# Binder edits against a Bacteroidota VapC family toxin

The target was a type II toxin-antitoxin system VapC family toxin from Bacteroidota.

Target sequence: MYYIDTDVLIHFLVNQNSSLHSQAKILLHQFVEEGNLSLSWLSIQEAAFVLAKLNQPNDVIITSLDFLTATIPINYGPAEFARAVTLAKLVGFKNFNDCLHTAIAEQYCTDLYTCNIKDFGIIKDHTFLNIHFVR

Starting minibinder: MKKLTKEEIEKLLKEALDKFKELRKKGKGYYPKAKKVFDEAADILKKQDEFFYLYAVAKHNAIDRALN

This is the structural model for those sequences.
């Protein structure tokens, strides 16, 4: 299973940058067709907030979130939160949600895809996940 | 090929997924027919709109997993 970080999902859903949008489309197309796409309820929560902040129409937001929920999102609880705290002690609490994404992905995934080179460039040294940067 | 409206695409998607789910529930003897119904709609969607094509595939896979 391949975990897709929220920023990659947003680049798929909204064409903010044509190069990143095209790359996100390639990844999503491949992973959806292969049945290997993974994301979490944290991803959906973040996507809902960001889509609203990007002024997307409500019907577009609803359809986008329905697509994301069709992937059967990963749930998480106290164990993933505790793991995220451990990661944040090593890499800083400034980007705690990236640590939480990592902890959630570790449950079922081997690979994580992100546009966030700064935060995941540090996190990659503290997880078994193969971190792939979309740039 | 004729360009479908958003409403026509959404109707195509809903009808195909509903029929796929209905046929899958009838048992393994209906799996080829269920697959054909979905594949025909997916082929149309792929030519019309990549987002709705991927949406259809994700929904299909979720239904298929839930019924296995």
């Amino acid at each position: 299973m391949y975990y897709i970080d929220t920023d990659v999902l947003i680049h798929f859903l909204v064409n903010q940058n044509s190069s990143l949008h095209s790359q996100a489309k390639i990844l999503l197309h491949q992973f959806v067709e292969e049945g290997n796409l993974s994301l979490s309820w944290l991803s959906i929560q973040e996507a809902a907030f960001v889509l609203a902040k990007l002024n997307q129409p409500n019907d577009v937001i609803i359809t986008s979130l329905d697509f994301l929920t069709a992937t059967i999102p990963i749930n998480y609880g106290p164990a993933e939160f505790a793991r995220a705290v451990t990661l944040a002690k090593l890499v800083g609490f400034k980007n705690f949600n990236d640590c939480l994404h990592t902890a959630i992905a570790e449950q079922y995934c081997t690979d994580l895809y992100t546009c966030n080179i700064k935060d995941f460039g540090i996190i990659k040294d503290h997880t078994f996940l193969n971190i792939h940067f979309v740039r | 090929m004729k360009k479908l409206t958003k409403e026509e695409i959404e109707k195509l998607l809903k009808e195909a997924l509903d029929k796929f789910k209905e046929l899958r529930k009838k048992g393994k003897g209906y799996y080829p027919k269920a697959k054909k119904v979905f594949d025909e709609a997916a082929d149309i969607l792929k030519k019309q709109d990549e987002f709705f094509y991927l949406y259809a595939v994700a929904k299909h896979n979720a239904i298929d997993r839930a019924l296995n």

All structures and binding outcomes were computed rather than measured.

## Trial 1: E10→D and L54→D

With E10→D and L54→D, the target was predicted to be held more weakly than by the starting design, which remained the reference. Binder L54, on helix 3, had nestled among target F12, L28, H29 and V32, whereas E10, on helix 1, had no lasting contact. The variant could not be placed reliably, plausibly because burying a charge in that largely nonpolar patch was costly.

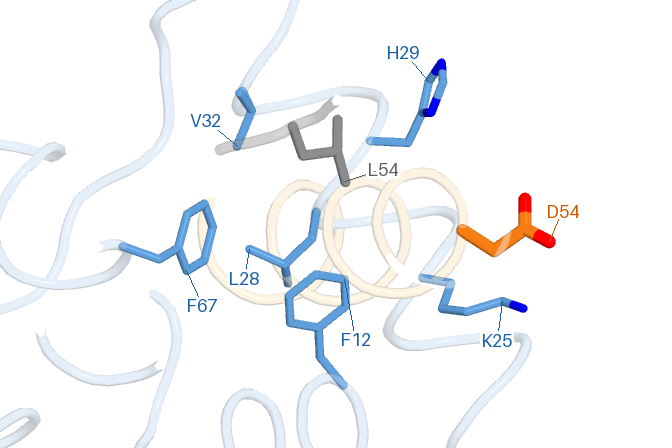
L54→D overlaid on the earlier pose, with the old side chain gray, the new one orange, and target residues including F12, H29 and V32 blue. Here and below, any dashes link polar atoms that lie close in one sampled model; some don't hold up in repeat predictions, and the text doesn't count them.

## Trial 2: F51→I

Introduced into the reference, F51→I produced a large gain in predicted binding and was carried forward. Both side chains reached from helix 3 to target F12, T63 and F67. The smaller isoleucine may have let the helix settle better: binder E50, L54 and Y55 newly met target F12, F67 and A70, respectively. Polar bonds to target D66 were lost, as was binder A58's contact with target F67.

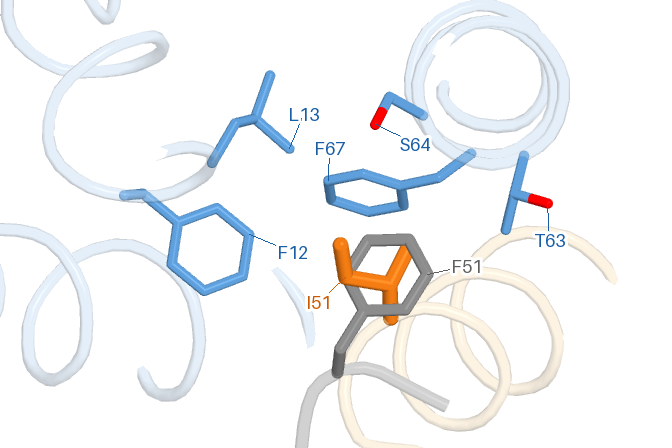
F51→I beside target F12, T63 and F67.

## Trial 3: I9→K and D64→N

Against the reference, the variant with I9→K and D64→N roughly tied on predicted affinity and was not kept. Neither position, on helices 1 and 3 respectively, engaged the target steadily before or after, although binder K59 lost touch with target A70.

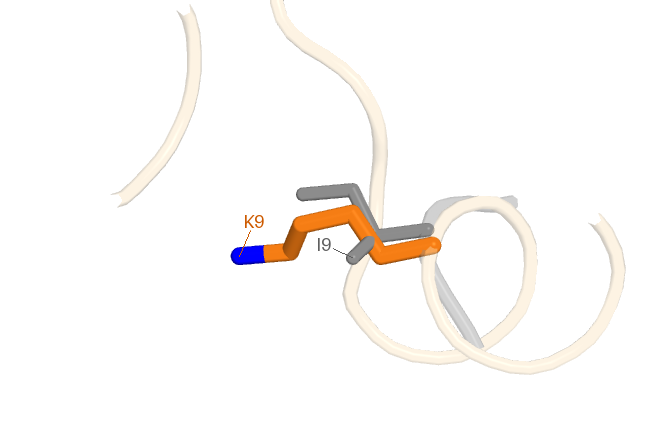
I9→K, with no target residue near enough to draw.

## Trial 4: K33→A and N61→H

With K33→A and N61→H introduced, modelled affinity rose, and both entered the reference. On helix 3, N61 had hydrogen-bonded to the backbone of target V32. Histidine extended this bonding to the backbone of target E33 and G35 and rested against G35. Binder position 33, on helix 2, stayed out of contact, so histidine seemed the likelier cause, though it was not tested alone.

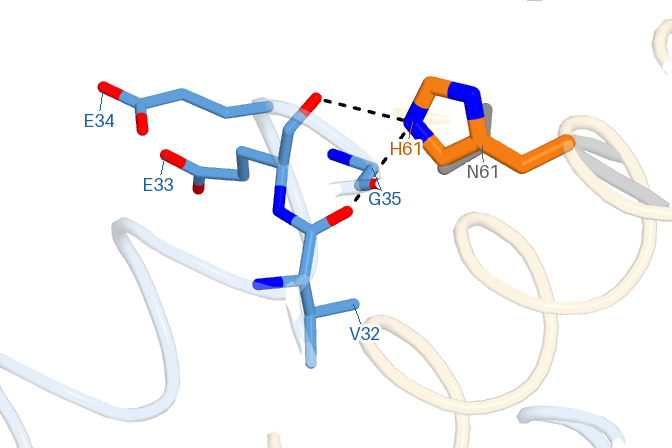
N61→H beside target V32, E33, E34 and G35.

## Trial 5: L54→Y and Y55→M

The variant with L54→Y and Y55→M was expected to bind more weakly than the reference and was dropped. Tyrosine kept leucine's target partners and hydrogen-bonded to target H29, while the adjacent methionine retained target D66 and F67 but lost A70. Binder K46 lost its salt bridge to target E33, and binder E50 its packing against target F12 and K25, suggesting that the bulkier ring had shifted the binder.

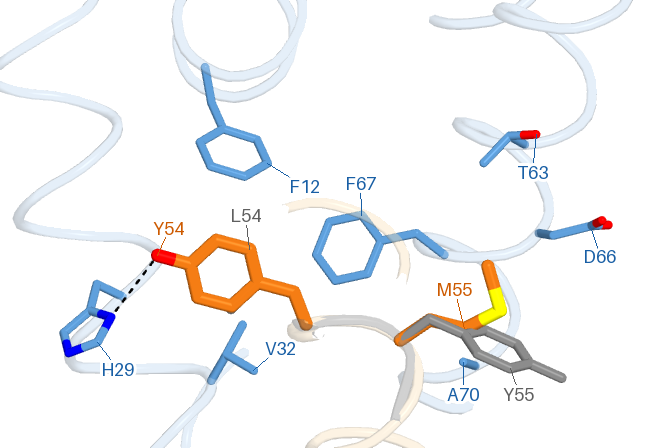
L54→Y and Y55→M beside target F12, H29, D66 and F67.

## Trial 6: I51→L and A58→Y

With I51→L and A58→Y, the predicted hold on the target weakened, and the reference stood. Leucine kept isoleucine's partners. On helix 3, A58 had lain against target A70 and T71; tyrosine also reached target L37 and F67 and hydrogen-bonded to T71. Binder A62 switched from target I72 to T71, so the added contacts may have come at the expense of the helix's fit.

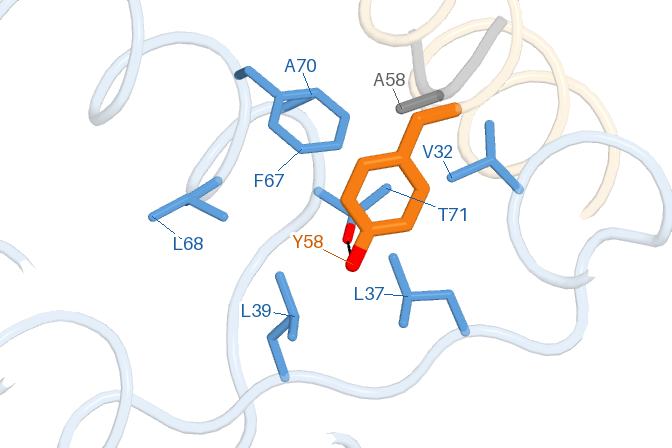
A58→Y beside target L37, F67, A70 and T71.

## Trial 7: Y53→K and L54→W

Together, Y53→K and L54→W produced a large loss in computed binding and were discarded. Binder Y53, on helix 3, had leaned on target H29 and E33 and hydrogen-bonded to E33. No dependable pose emerged, so losing that ring and crowding leucine's site with tryptophan were both possible causes.

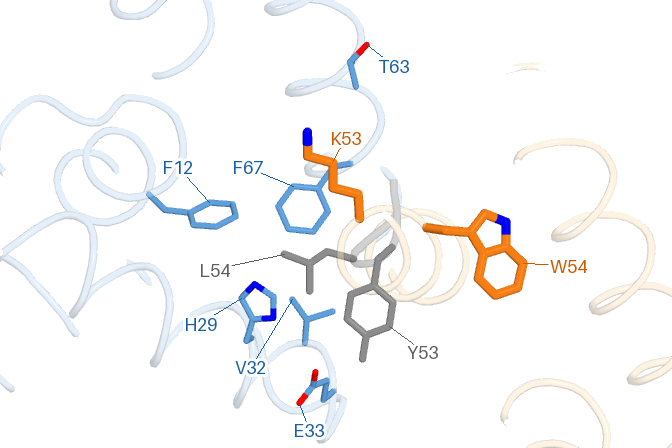
Y53→K and L54→W overlaid on the earlier pose, near target F12, H29, E33 and F67.

## Trial 8: L54→I

Against the reference, the L54→I variant lost heavily on predicted affinity and was rejected. Leucine had fitted among target F12, H29, V32 and F67, but the variant's placement was uncertain. Isoleucine has the same size and branches closer to the backbone, which suggested that this site depended on shape as well as hydrophobicity.

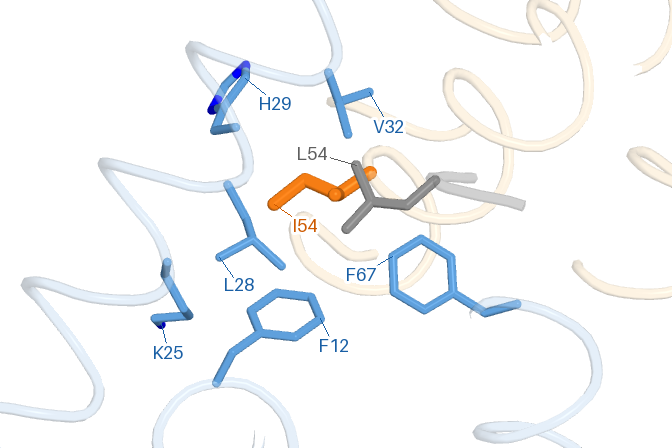
L54→I among target F12, H29, V32 and F67.

## Trial 9: T5→S and I9→K

With T5→S and I9→K introduced, predicted affinity rose, and the variant became the reference. Neither position 5, in a loop, nor position 9, on helix 1, had a steady target partner before or after. Binder I51 and K59 lost contact with target T63 and A70, respectively. The contacts did not explain the gain.

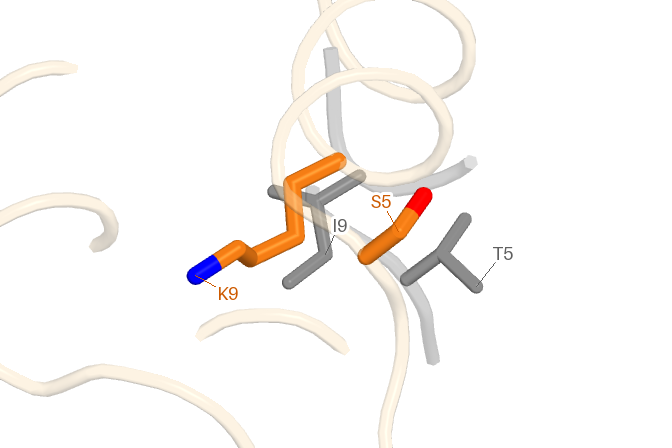
T5→S and I9→K, with no target residue close enough to show.

## Trial 10: L54→F and K59→R

The variant with L54→F and K59→R was expected to bind less well than the reference and was set aside. Phenylalanine traded target H29 and F67 for L28, L37 and T71, and binder E50 lost its packing against target F12. Further along helix 3, arginine settled against target A70, which lysine had only grazed. An aromatic residue at position 54 may again have altered the helix's seating.

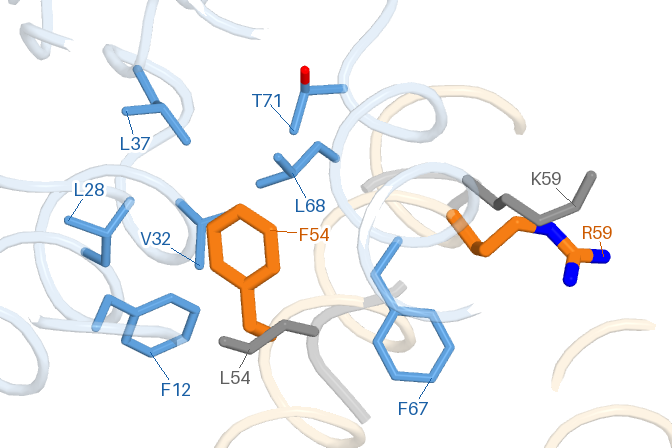
L54→F and K59→R, with target F12, L28, V32, L37 and T71.

## Trial 11: K47→E

With K47→E, the target was predicted to be held about as tightly, and the reference was unchanged. This helix 2 position made no persistent target contact with either charge, which probably accounted for the tolerance.

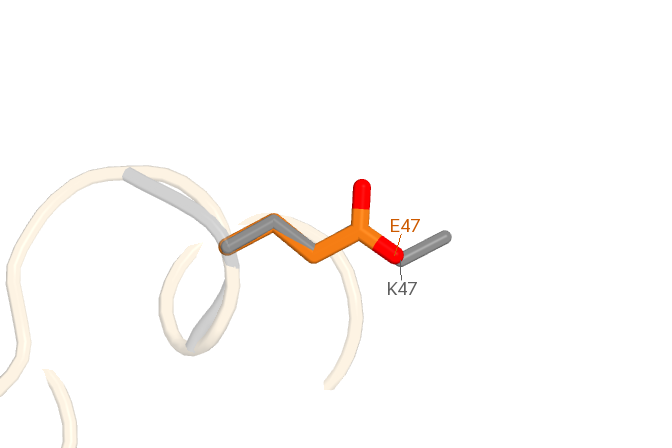
K47→E, with no target residue within drawing range.

## Trial 12: A58→I and H61→N

Introduced into the reference, A58→I and H61→N produced a loss in modelled binding and were not retained. Isoleucine added contacts with target V32 and F67, but asparagine only brushed target V32 and E33, whose backbone histidine had bonded. Binder Y53, A62 and R65 also lost contacts. Crowding at position 58, the missing histidine or both could have been responsible.

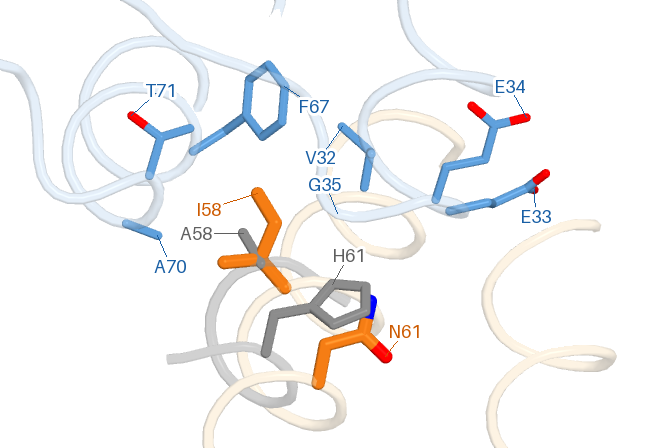
A58→I and H61→N beside target V32, E33, G35, F67 and T71.

## Trial 13: A58→L and R65→K

Against the reference, the variant with A58→L and R65→K lost on computed affinity and was dropped. Leucine likewise reached target V32 and F67, while lysine, late in helix 3, gave up arginine's hydrogen bond to the backbone of target G35. Binder A62 left target I72, as in the other variants that enlarged position 58, hinting that bulk there displaced this end of the helix.

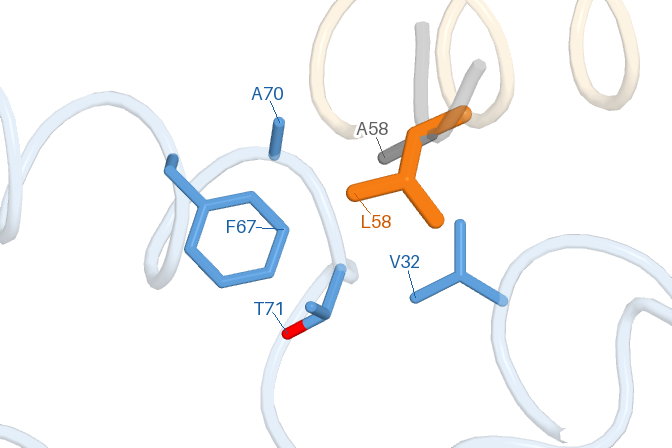
A58→L beside target V32, F67, A70 and T71.

## Trial 14: L54→I

With L54→I introduced into the updated reference, predicted affinity fell sharply, and leucine stayed. Its contacts with target F12, H29, V32 and F67 again gave way to an uncertain pose, reinforcing the inference that side-chain shape mattered here.

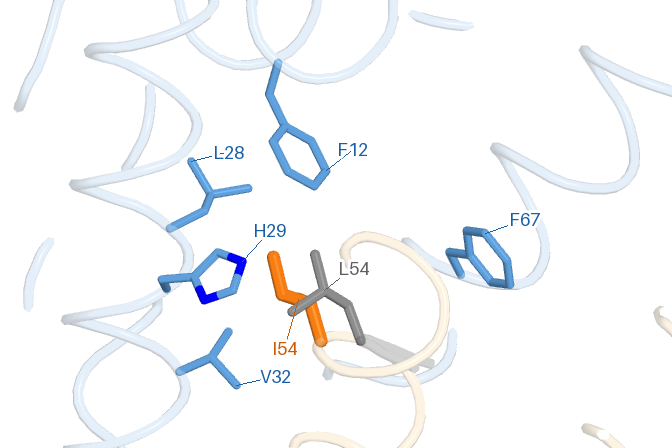
L54→I near target F12, L28, H29, V32 and F67.

## Trial 15: Y53→N and R65→L

The variant with Y53→N and R65→L was expected to bind far more weakly than the reference and was discarded. It could not be positioned with confidence. The edits removed the ring that had lain on target H29 and E33 and the side chain that had bonded to target G35, and either loss could have mattered.

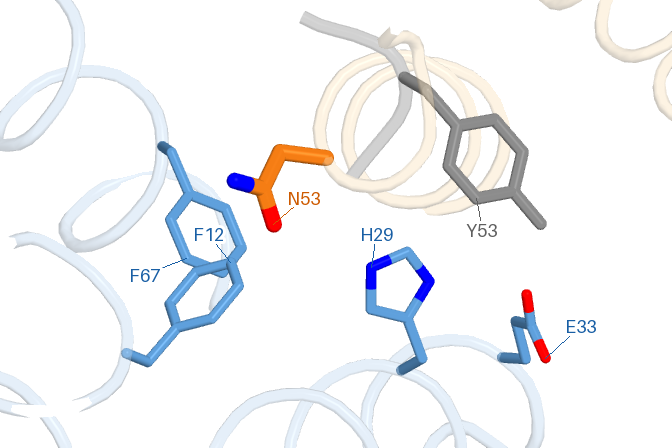
Y53→N overlaid on the earlier pose, near target F12, H29, E33 and F67.

## Trial 16: L23→I and Y55→K

With L23→I and Y55→K, the target was predicted to be held more tightly, and both edits were kept. Position 23, on helix 1, had no steady target contact in either form. Lysine preserved tyrosine's packing against target D66 and F67 but not A70, while binder I51 and K59 regained target T63 and A70, respectively. A positive charge may have suited the acidic D66, although no salt bridge appeared and neither edit was tested alone.

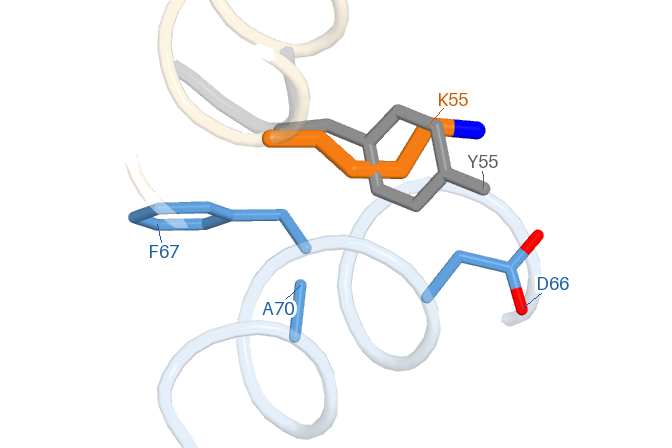
Y55→K beside target D66, F67 and A70.

## T5→S, I9→K, L23→I, K33→A, F51→I, Y55→K and N61→H combined

The trial 16 variant, carrying these edits, was the best design overall, with far better predicted binding than the start and a confidently modelled interface.

Final sequence: MKKLSKEEKEKLLKEALDKFKEIRKKGKGYYPAAKKVFDEAADILKKQDEIFYLKAVAKHHAIDRALN

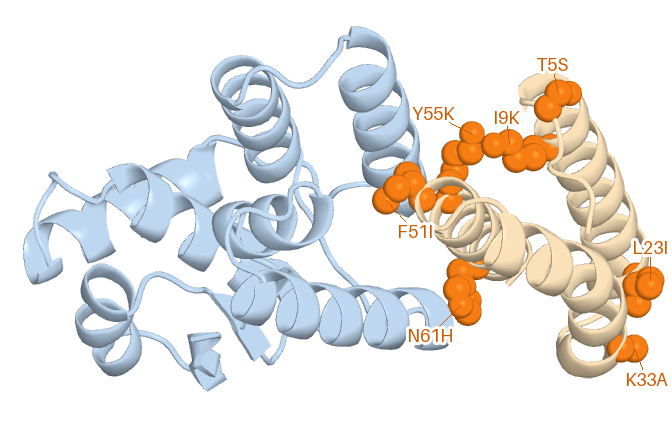
The final complex, with the target pale blue, the binder pale orange and side chains changed from the start as orange spheres.

Binder helix 3 carried most of the interface. At its center, the predictions favored leucine at position 54, against target F12, H29, V32 and F67, and isoleucine over phenylalanine at 51, against target F12, T63 and F67. Single edits supported both choices.

Paired edits pointed, less firmly, to tyrosine at 53 against target H29 and E33, a small alanine at 58 facing target A70 and T71, and hydrogen-bond donors, histidine at 61 and arginine at 65, for the target backbone around G35. Position 55 accepted lysine beside target D66. Binder K46 and E50 formed salt bridges with target E33 and K25, respectively, but were never varied.

The predictions argued against charged, aromatic or β-branched residues at 54, against replacing Y53, and against enlarging A58, even when a bigger side chain touched more of the target.